Nanobody mutations against an acylglycerol kinase family protein

The target, an acylglycerol kinase family protein from Parageobacillus toebii: MKLYFIVNPAAKNGRCKKVWKRLEKVLRQKHISYEVFFTEKQGDGKRIARQIIESTSETAAIIAIGGNGTVHEIANGVFPFKHGIVGNIPAGTGNDFSRGIRIPNHPRK

The starting nanobody (VHH): QVQLQESGGGSVQPGGSLTLSCAASGYTSGILFMGWFRQAPGKENEGVAAIDIEYGDTTYADSVKGRFTISRDNAKDTVYLRMNSLKPEDTAIYYCASLSLSEGGYFADKYWGQGTQVTVSS

Computed backbone of the complex, before any changes:
Amino acid sequence: MKLYFIVNPAAKNGRCKKVWKRLEKVLRQKHISYEVFFTEKQGDGKRIARQIIESTSETAAIIAIGGNGTVHEIANGVFPFKHGIVGNIPAGTGNDFSRGIRIPNHPRK
Amino acid sequence: QVQLQESGGGSVQPGGSLTLSCAASGYTSGILFMGWFRQAPGKENEGVAAIDIEYGDTTYADSVKGRFTISRDNAKDTVYLRMNSLKPEDTAIYYCASLSLSEGGYFADKYWGQGTQVTVSS
């Protein structure tokens, strides 16, 4: 499973950019492989998520840092594909994620 | 954790109509999508219809397009499946499902209702 982050750096009055910076430090300290993309306008979350999910058949966790609109755009981008996992890190709770990164294990249904 | 409760199942004649309801409770602010799956005897579970709970985008299986309509209430915690022009082939257990972030969690997961029987027979 590979981690992808879609960040809206302006969201929550710049707080999402700070959340990403803190998380990235932890990811590097733990030697966790990831890619990151930054949104500039409405619709970027869907476009980027679709590009990611179409580029690989490997399970992809695509994680929003940018609020409710971003997580819904990602969900719409990956919805037709079974190998996409949608994630969201709220601006106020990013510290909890950085302390205990957990990779979901989703049994097939 | 989100909990889902279906209602509205029953028996109808071919050509009839039913409306299923699914009420979400518990941690509902994490819901991204809600929808319906069905499983007929001896068949695999199949997706029927889904709606983005916040923005209203809908998706339908080809087999139900033009006959079924998914919608949501104003509070965005209940969805409806209006089923028209029902056929014997629509006979199945219908499951409400959600794609939802859990409370305190960072990843979306599927949550399932208990199922409601729809029977279409002459």
């Amino acid at each position: 499973m590979k981690l992808y982050f879609i960040v809206n750096p302006a969201a929550k009055n710049g707080r999402c950019k700070k959340v990403w910076k803190r998380l990235e430090k932890v990811l590097r300290q733990k030697h966790i492989s990831y890619e990151v993309f930054f949104t500039e306008k409405q619709g970027d979350g869907k476009r980027i998520a679709r590009q990611i999910i179409e580029s690989t058949s490997e399970t992809a966790a695509i994680i929003a840092i940018g609020g409710n609109g971003t997580v819904h755009e990602i969900a719409n981008g990956v919805f037709p594909f079974k190998h996409g996992i949608v994630g969201n890190i709220p601006a106020g709770t990013g510290n909890d994620f950085s302390r205990g990164i957990r990779i979901p294990n989703h049994p097939r249904k | 954790q989100v909990q889902l409760q279906e209602s509205g199942g029953g028996s109808v004649q071919p050509g009839g109509s039913l409306t299923l309801s699914c009420a979400a409770s518990g941690y509902t602010s994490g819901i991204l999508f809600m929808g319906w799956f069905r499983q007929a005897p001896g068949k695999e579970n199949e997706g029927v219809a889904a709606i983005d709970i916040e923005y209203g985008d809908t998706t339908y299986a080809d087999s139900v397009k033009g006959r079924f309509t998914i919608s949501r209430d104003n509070a965005k915690d209940t969805v409806y499946l209006r089923m028209n022009s029902l056929k014997p082939e629509d006979t199945a257990i219908y499951y409400c499902a959600s794609l939802s972030l859990s409370e305190g969690g960072y990843f979306a997961d599927k949550y399932w209702g208990q199922g409601t029987q729809v029977t279409v027979s002459s």

The site spanned a target helix bearing Val71, His72, Ala75, Asn76 and Phe79, and a strand running from Gly84 to Asn88. The binder's CDR1 and CDR2 lay against the helix, while CDR3 paired with the strand through backbone hydrogen bonds. Numbering is sequential along each chain and follows no antibody scheme. All structures and outcomes here were computed, and none was measured.

The first trial put asparagine in place of binder Tyr55, in CDR2, and according to the prediction it bound far worse than the starting design, the first incumbent. The tyrosine had rested against target His72. The variant could not be placed reliably, but a short amide was probably a poor substitute for that ring.

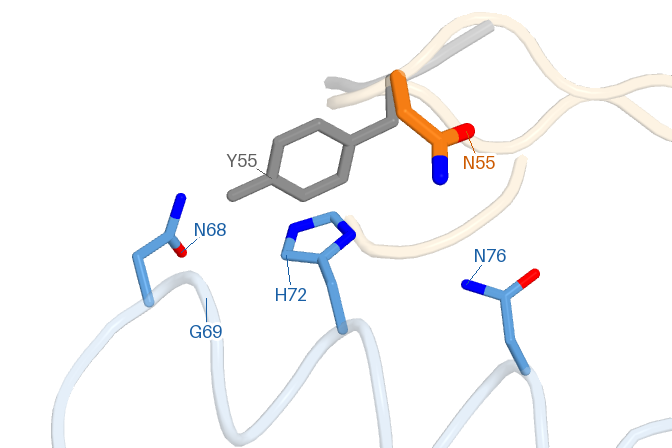
Asparagine (orange) in place of binder Tyr55 (gray), laid onto the earlier pose, with target Asn68, His72 and Asn76 in blue. These views use one predicted model apiece and draw its polar contacts as dashes; only those that persist from model to model count as bonds in the text.

With tyrosine in place of Phe107, in CDR3, the binder ended up much weaker in the model. Phenylalanine had touched target Ile63, Gly87 and Pro104. No dependable pose emerged, and the added hydroxyl may have been costly to bury in this nonpolar patch.

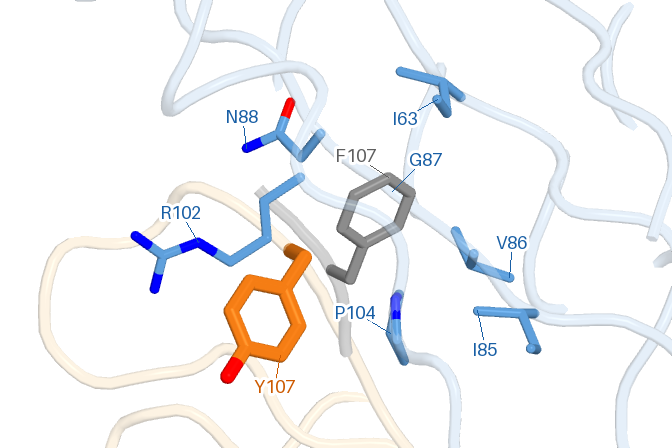
Tyrosine in place of binder Phe107, with target Ile63, Gly87 and Pro104.

Our model estimated that histidine in place of binder Leu101, in CDR3, diminished binding. Leucine had lain against target Asn88. The histidine's position was uncertain, though the result suggested that a polar side chain did not suit this spot.

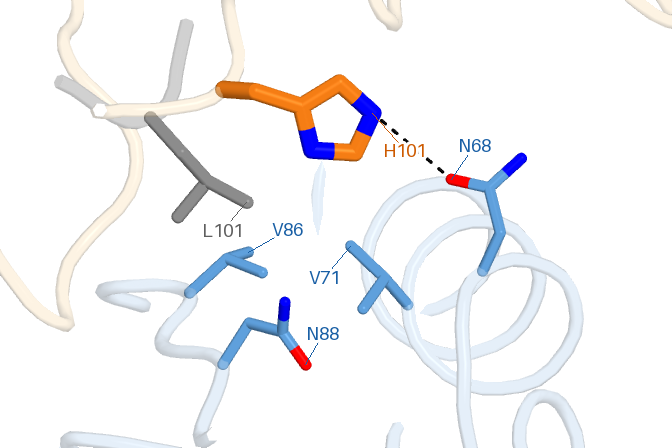
Histidine in place of binder Leu101, with target Val71, Val86 and Asn88.

Given asparagine in place of Glu54, in CDR2, the binder was expected to bind far worse. Glutamate had only grazed target Asn68 and His72, and the variant had no trustworthy pose, so the contacts did not explain so large a loss.

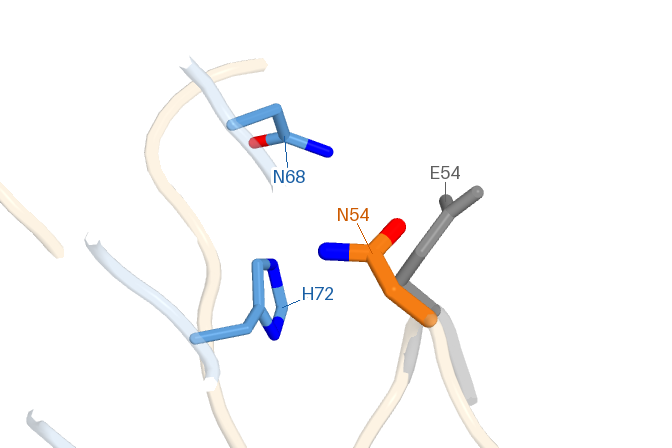
Asparagine in place of binder Glu54, laid onto the earlier pose, with target Asn68 and His72.

For arginine in place of binder Tyr55 together with leucine in place of Tyr106, predicted affinity went down. Tyr55 had met target His72, while Tyr106, in CDR3, had paired backbones with target Asn88 and leaned on Ile89 and Pro90. The new arrangement was unresolved, and losing either ring could have been responsible.

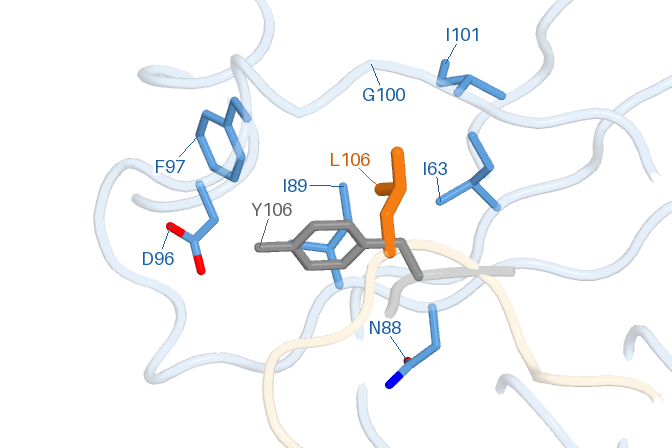
Leucine in place of binder Tyr106, with target Asn88, Ile89 and Phe97.

When methionine went in place of binder Phe107, the incumbent was roughly matched in predicted binding, and it stayed. Methionine touched target Ile85 and Gly87, giving up Ile63 and Pro104. Binder Leu32 also lost target Val71, and binder Leu101 lost target Asn88. A flexible hydrophobic chain apparently served about as well as the ring.

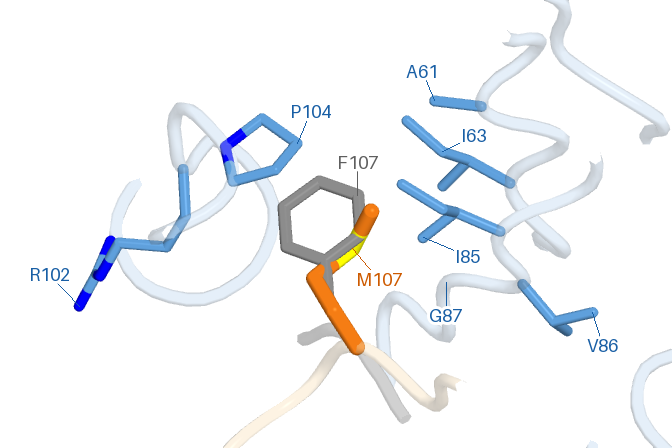
Methionine in place of binder Phe107, with target Ile63, Ile85 and Gly87.

Tyrosine in place of binder Gly105 left binding about the same, according to the prediction, and was not kept. Neither residue made steady contact with the target from this CDR3 position, so the ring probably had nothing to grip.

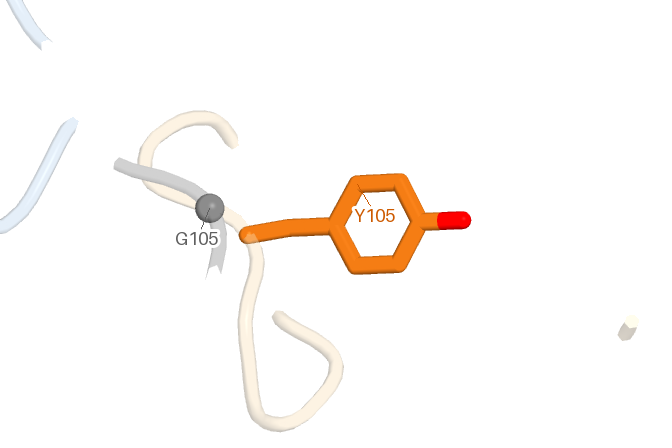
Tyrosine in place of binder Gly105, with no target residue near enough to draw.

With histidine in place of Phe107, the binder came out far weaker in the model, without a reliable pose. Like tyrosine, histidine brought polar atoms to a position that had faced target Ile63, Gly87 and Pro104. Since methionine was tolerated, hydrophobicity seemed to matter more than aromaticity.

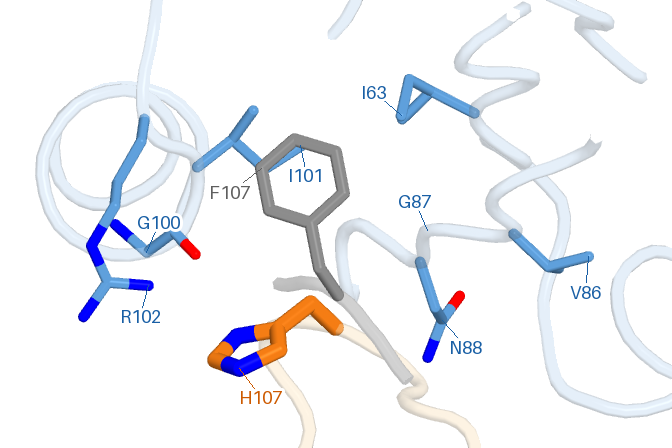
Histidine in place of binder Phe107, with target Ile63, Val86 and Gly87.

Our model estimated that glutamine in place of binder Tyr55 greatly diminished binding. The variant's placement was uncertain. A longer amide failed as asparagine had, which suggested that target His72 favored the broad face of a ring.

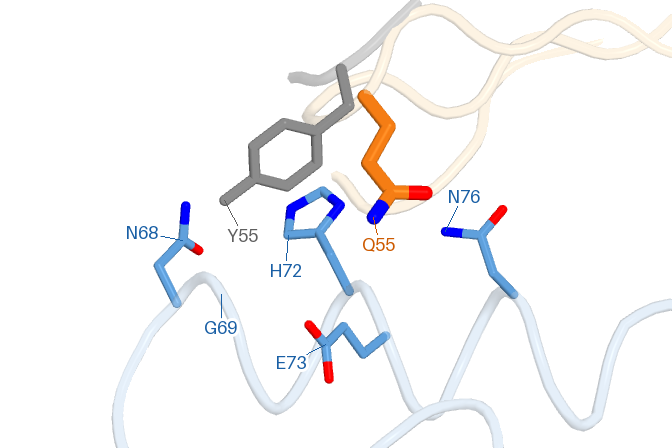
Glutamine in place of binder Tyr55, laid onto the earlier pose, with target Asn68, His72 and Glu73.

Given tyrosine in place of Leu32 and threonine in place of Gly104, the binder was expected to bind worse. Leu32, in CDR1, had nestled against target Val71, His72 and Ala75, whereas Gly104, in CDR3, had no steady partner. Tyrosine may have crowded the helix or threonine strained the loop, but no firm pose emerged to distinguish these.

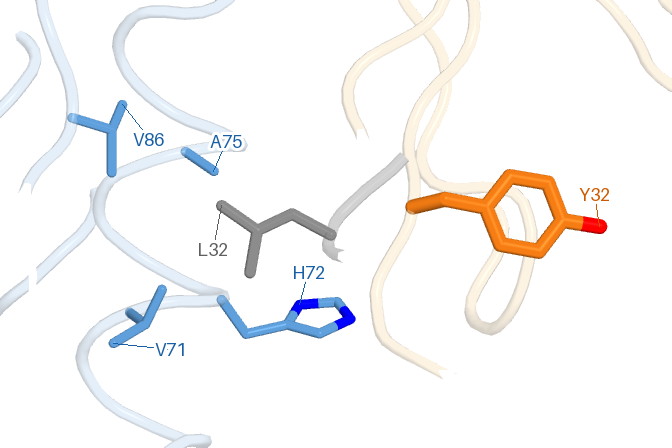
Tyrosine in place of binder Leu32, with target Val71, His72 and Ala75.

Predicted affinity for phenylalanine in place of binder Leu101 went up sharply, and this variant became the incumbent. Leucine had met target Asn88, and phenylalanine reached Val71 and Gly87 as well. Elsewhere, hydrogen bonds formed from binder Glu54 to target His72 and from binder Thr59 to target Asn76. The larger nonpolar ring plausibly filled space between helix and strand that polar histidine had not suited.

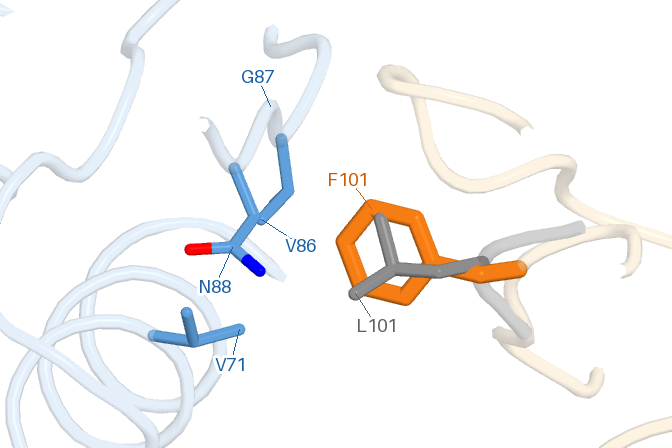
Phenylalanine in place of binder Leu101, with target Val71, Gly87 and Asn88.

When arginine went in place of binder Lys110, in CDR3, the incumbent was outperformed in the model, and the mutation was kept. Lysine had touched target Phe79 and hydrogen-bonded to the backbone of Phe79 and Phe81. Arginine kept these, added bonds to the target backbone at Val78 and Gly84, and rested on Lys82, probably because its broad guanidinium group could reach more carbonyls. Binder Leu99 gained target Ala75, and binder Trp112 gained target Lys82. The new Thr59 bond was lost, as was one from binder Tyr106 to the backbone of target Phe97.

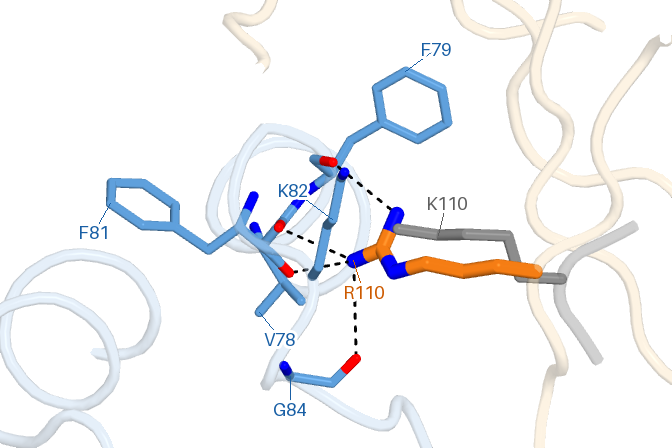
Arginine in place of binder Lys110, with target Val78, Phe79, Phe81, Lys82 and Gly84.

According to the prediction, leucine in place of binder Arg110 bound far worse than the incumbent. Leucine touched target Arg108 instead of the helix end and loop. Binder Phe37 lost target Pro80, and binder Leu99 lost target Ala75 and Phe79. Without a side-chain hydrogen-bond donor, the position likely stopped anchoring this edge of the interface.

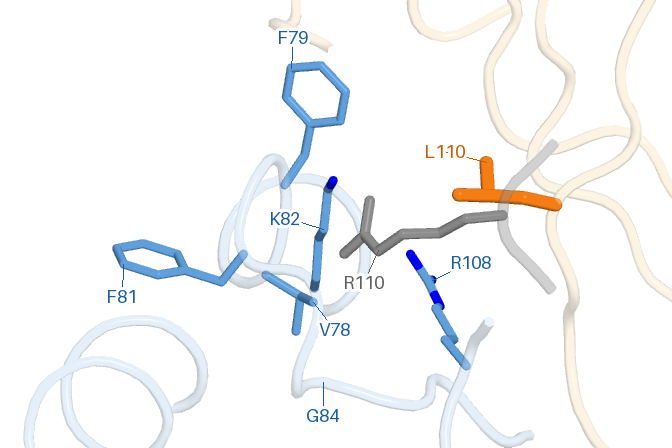
Leucine in place of binder Arg110, with target Phe79, Phe81 and Arg108.

With methionine in place of Phe107, now tried on the newer incumbent, the binder ended up with about the same predicted affinity, and phenylalanine stayed. Methionine retained target Ile63, Ile85 and Gly87 but not Pro104, while binder Ala108 gained packing against target Val86. Nonpolar bulk again seemed sufficient.

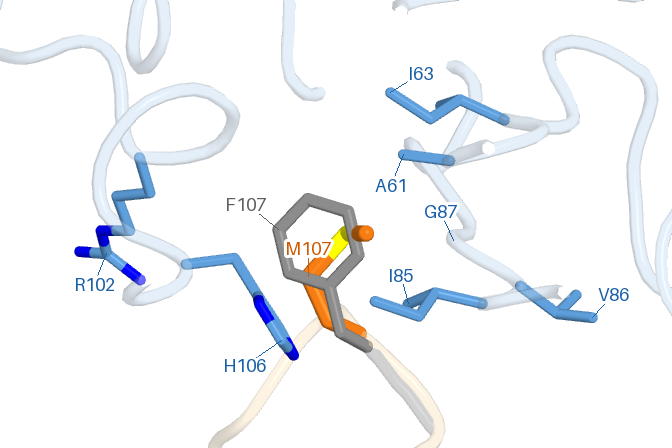
Methionine in place of binder Phe107, with target Ala61, Ile63, Ile85 and Gly87.

Our model estimated that leucine in place of binder Phe33, with proline in place of Ser102, boosted binding, and both were carried forward. Leucine, in CDR1, covered target Ala75, Asn76 and Phe79 as phenylalanine had, and binder Asp52 gained a hydrogen bond to target Asn76. Neither serine nor proline held a steady target contact. Leucine may have fitted better or proline stiffened CDR3, but neither was tested alone.

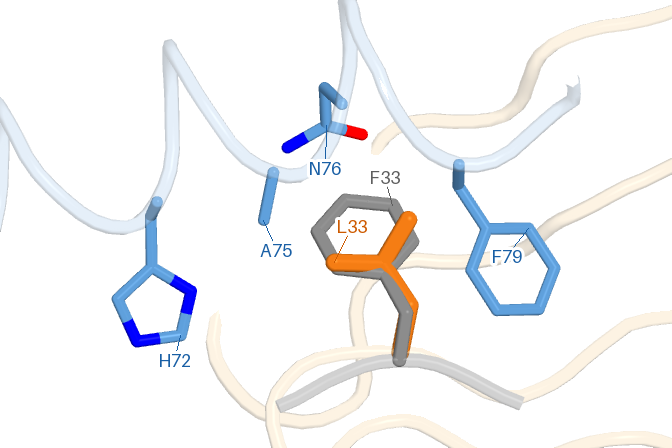
Leucine in place of binder Phe33, with target Ala75, Asn76 and Phe79.

Given glycine in place of Leu33 and serine in place of Tyr106, the binder was expected to bind much worse. Glycine lost target Ala75 and Asn76 and merely brushed Phe79. Tyrosine had lain against target Pro90 and Phe97 and bonded to the backbone of Asn88 and Phe97, whereas serine only skimmed the strand. Both mutations removed packing surface, and either could have caused the drop.

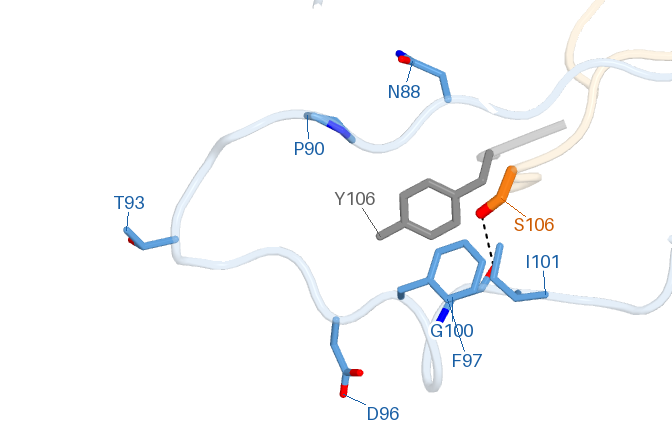
Serine in place of binder Tyr106, with target Asn88, Pro90 and Phe97.

For glutamate in place of binder Tyr55 with proline in place of Phe107, predicted affinity fell steeply. Glutamate lost the tyrosine's contact with target His72 and its hydrogen bond to Asn68. Proline touched target Ile85 and Pro104 but gave up Ile63, Gly87 and Phe97, and binder Phe101 came away from target Gly87 and Asn88. Proline may have distorted the strand pairing, though its share of the loss could not be separated.

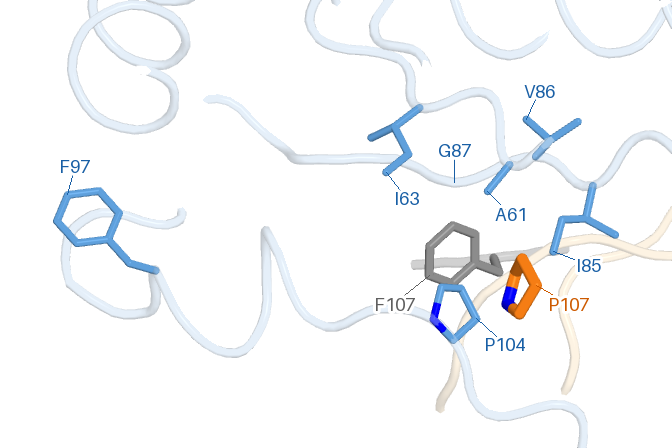
Proline in place of binder Phe107, with target Ile63, Ile85, Phe97 and Pro104.

When isoleucine went in place of binder Met34 and glutamine in place of Asp52, the incumbent remained by far the better predicted binder. Either residue at position 34, in CDR1, scarcely reached target Phe79. Aspartate, in CDR2, had hydrogen-bonded to target His72 and Asn76, while glutamine bonded to His72 and only rested on Asn76. Binder Glu54 and Tyr55 also lost their hydrogen bonds to the helix. The longer side chain perhaps displaced its neighbors, although isoleucine could have contributed.

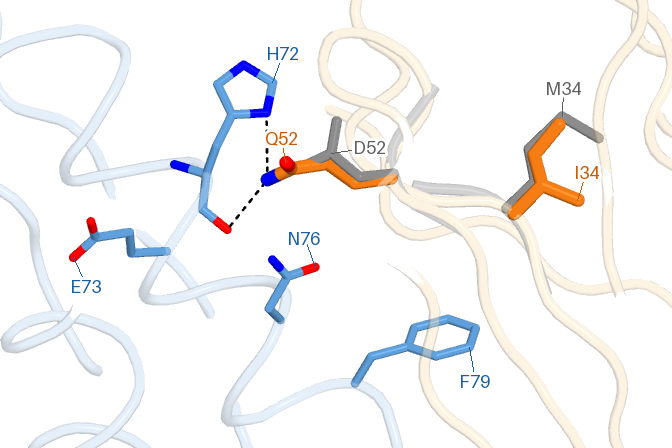
Glutamine in place of binder Asp52 and isoleucine in place of Met34, with target His72, Asn76 and Phe79.

According to the prediction, asparagine in place of binder Asp52 with aspartate in place of Ser98 bound far worse than the incumbent, and no credible pose emerged. One mutation removed a charge beside target His72 and Asn76. The other added one at a CDR3 position that had lightly touched target Phe79. Either might have been disruptive.

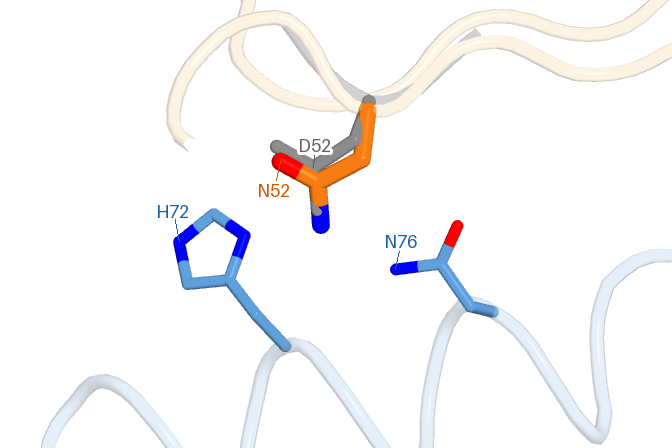
Asparagine in place of binder Asp52, laid onto the earlier pose, with target His72 and Asn76.

The best design carried Leu33, Phe101, Pro102 and Arg110, had a confidently modelled interface, and was predicted to bind far better than the start.

Its sequence: QVQLQESGGGSVQPGGSLTLSCAASGYTSGILLMGWFRQAPGKENEGVAAIDIEYGDTTYADSVKGRFTISRDNAKDTVYLRMNSLKPEDTAIYYCASLSFPEGGYFADRYWGQGTQVTVSS

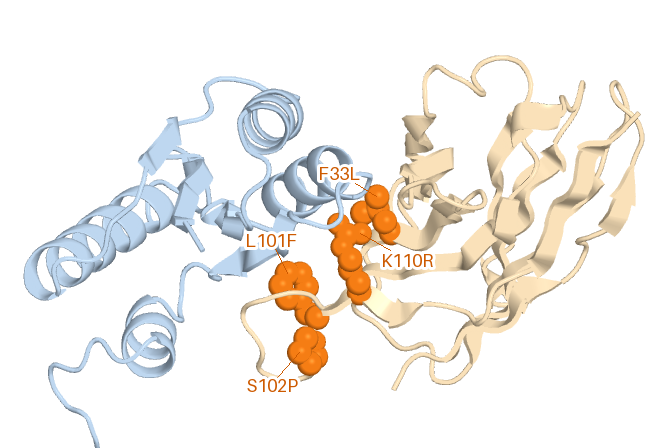
The final complex, with the target pale blue, the binder pale orange and the side chains that differ from the start as orange spheres.

Along the target strand, the predictions favored backbone pairing through binder Tyr106 and Ala108, supported by nonpolar side chains: phenylalanine at binder position 101, and phenylalanine or methionine at 107. At the end of the target helix, they favored arginine at binder position 110 as a donor to the backbone. Along the helix, they favored binder Leu32 and Leu33 for packing, with Asp52, Glu54 and Tyr55 hydrogen-bonding around target Asn68, His72 and Asn76. In the binder, they disfavored polar rings at 101 or 107, amides at 54 or 55, and leucine at 110. Paired mutations also argued, less directly, against replacing Asp52, shrinking residues 33 and 106, or putting proline at 107.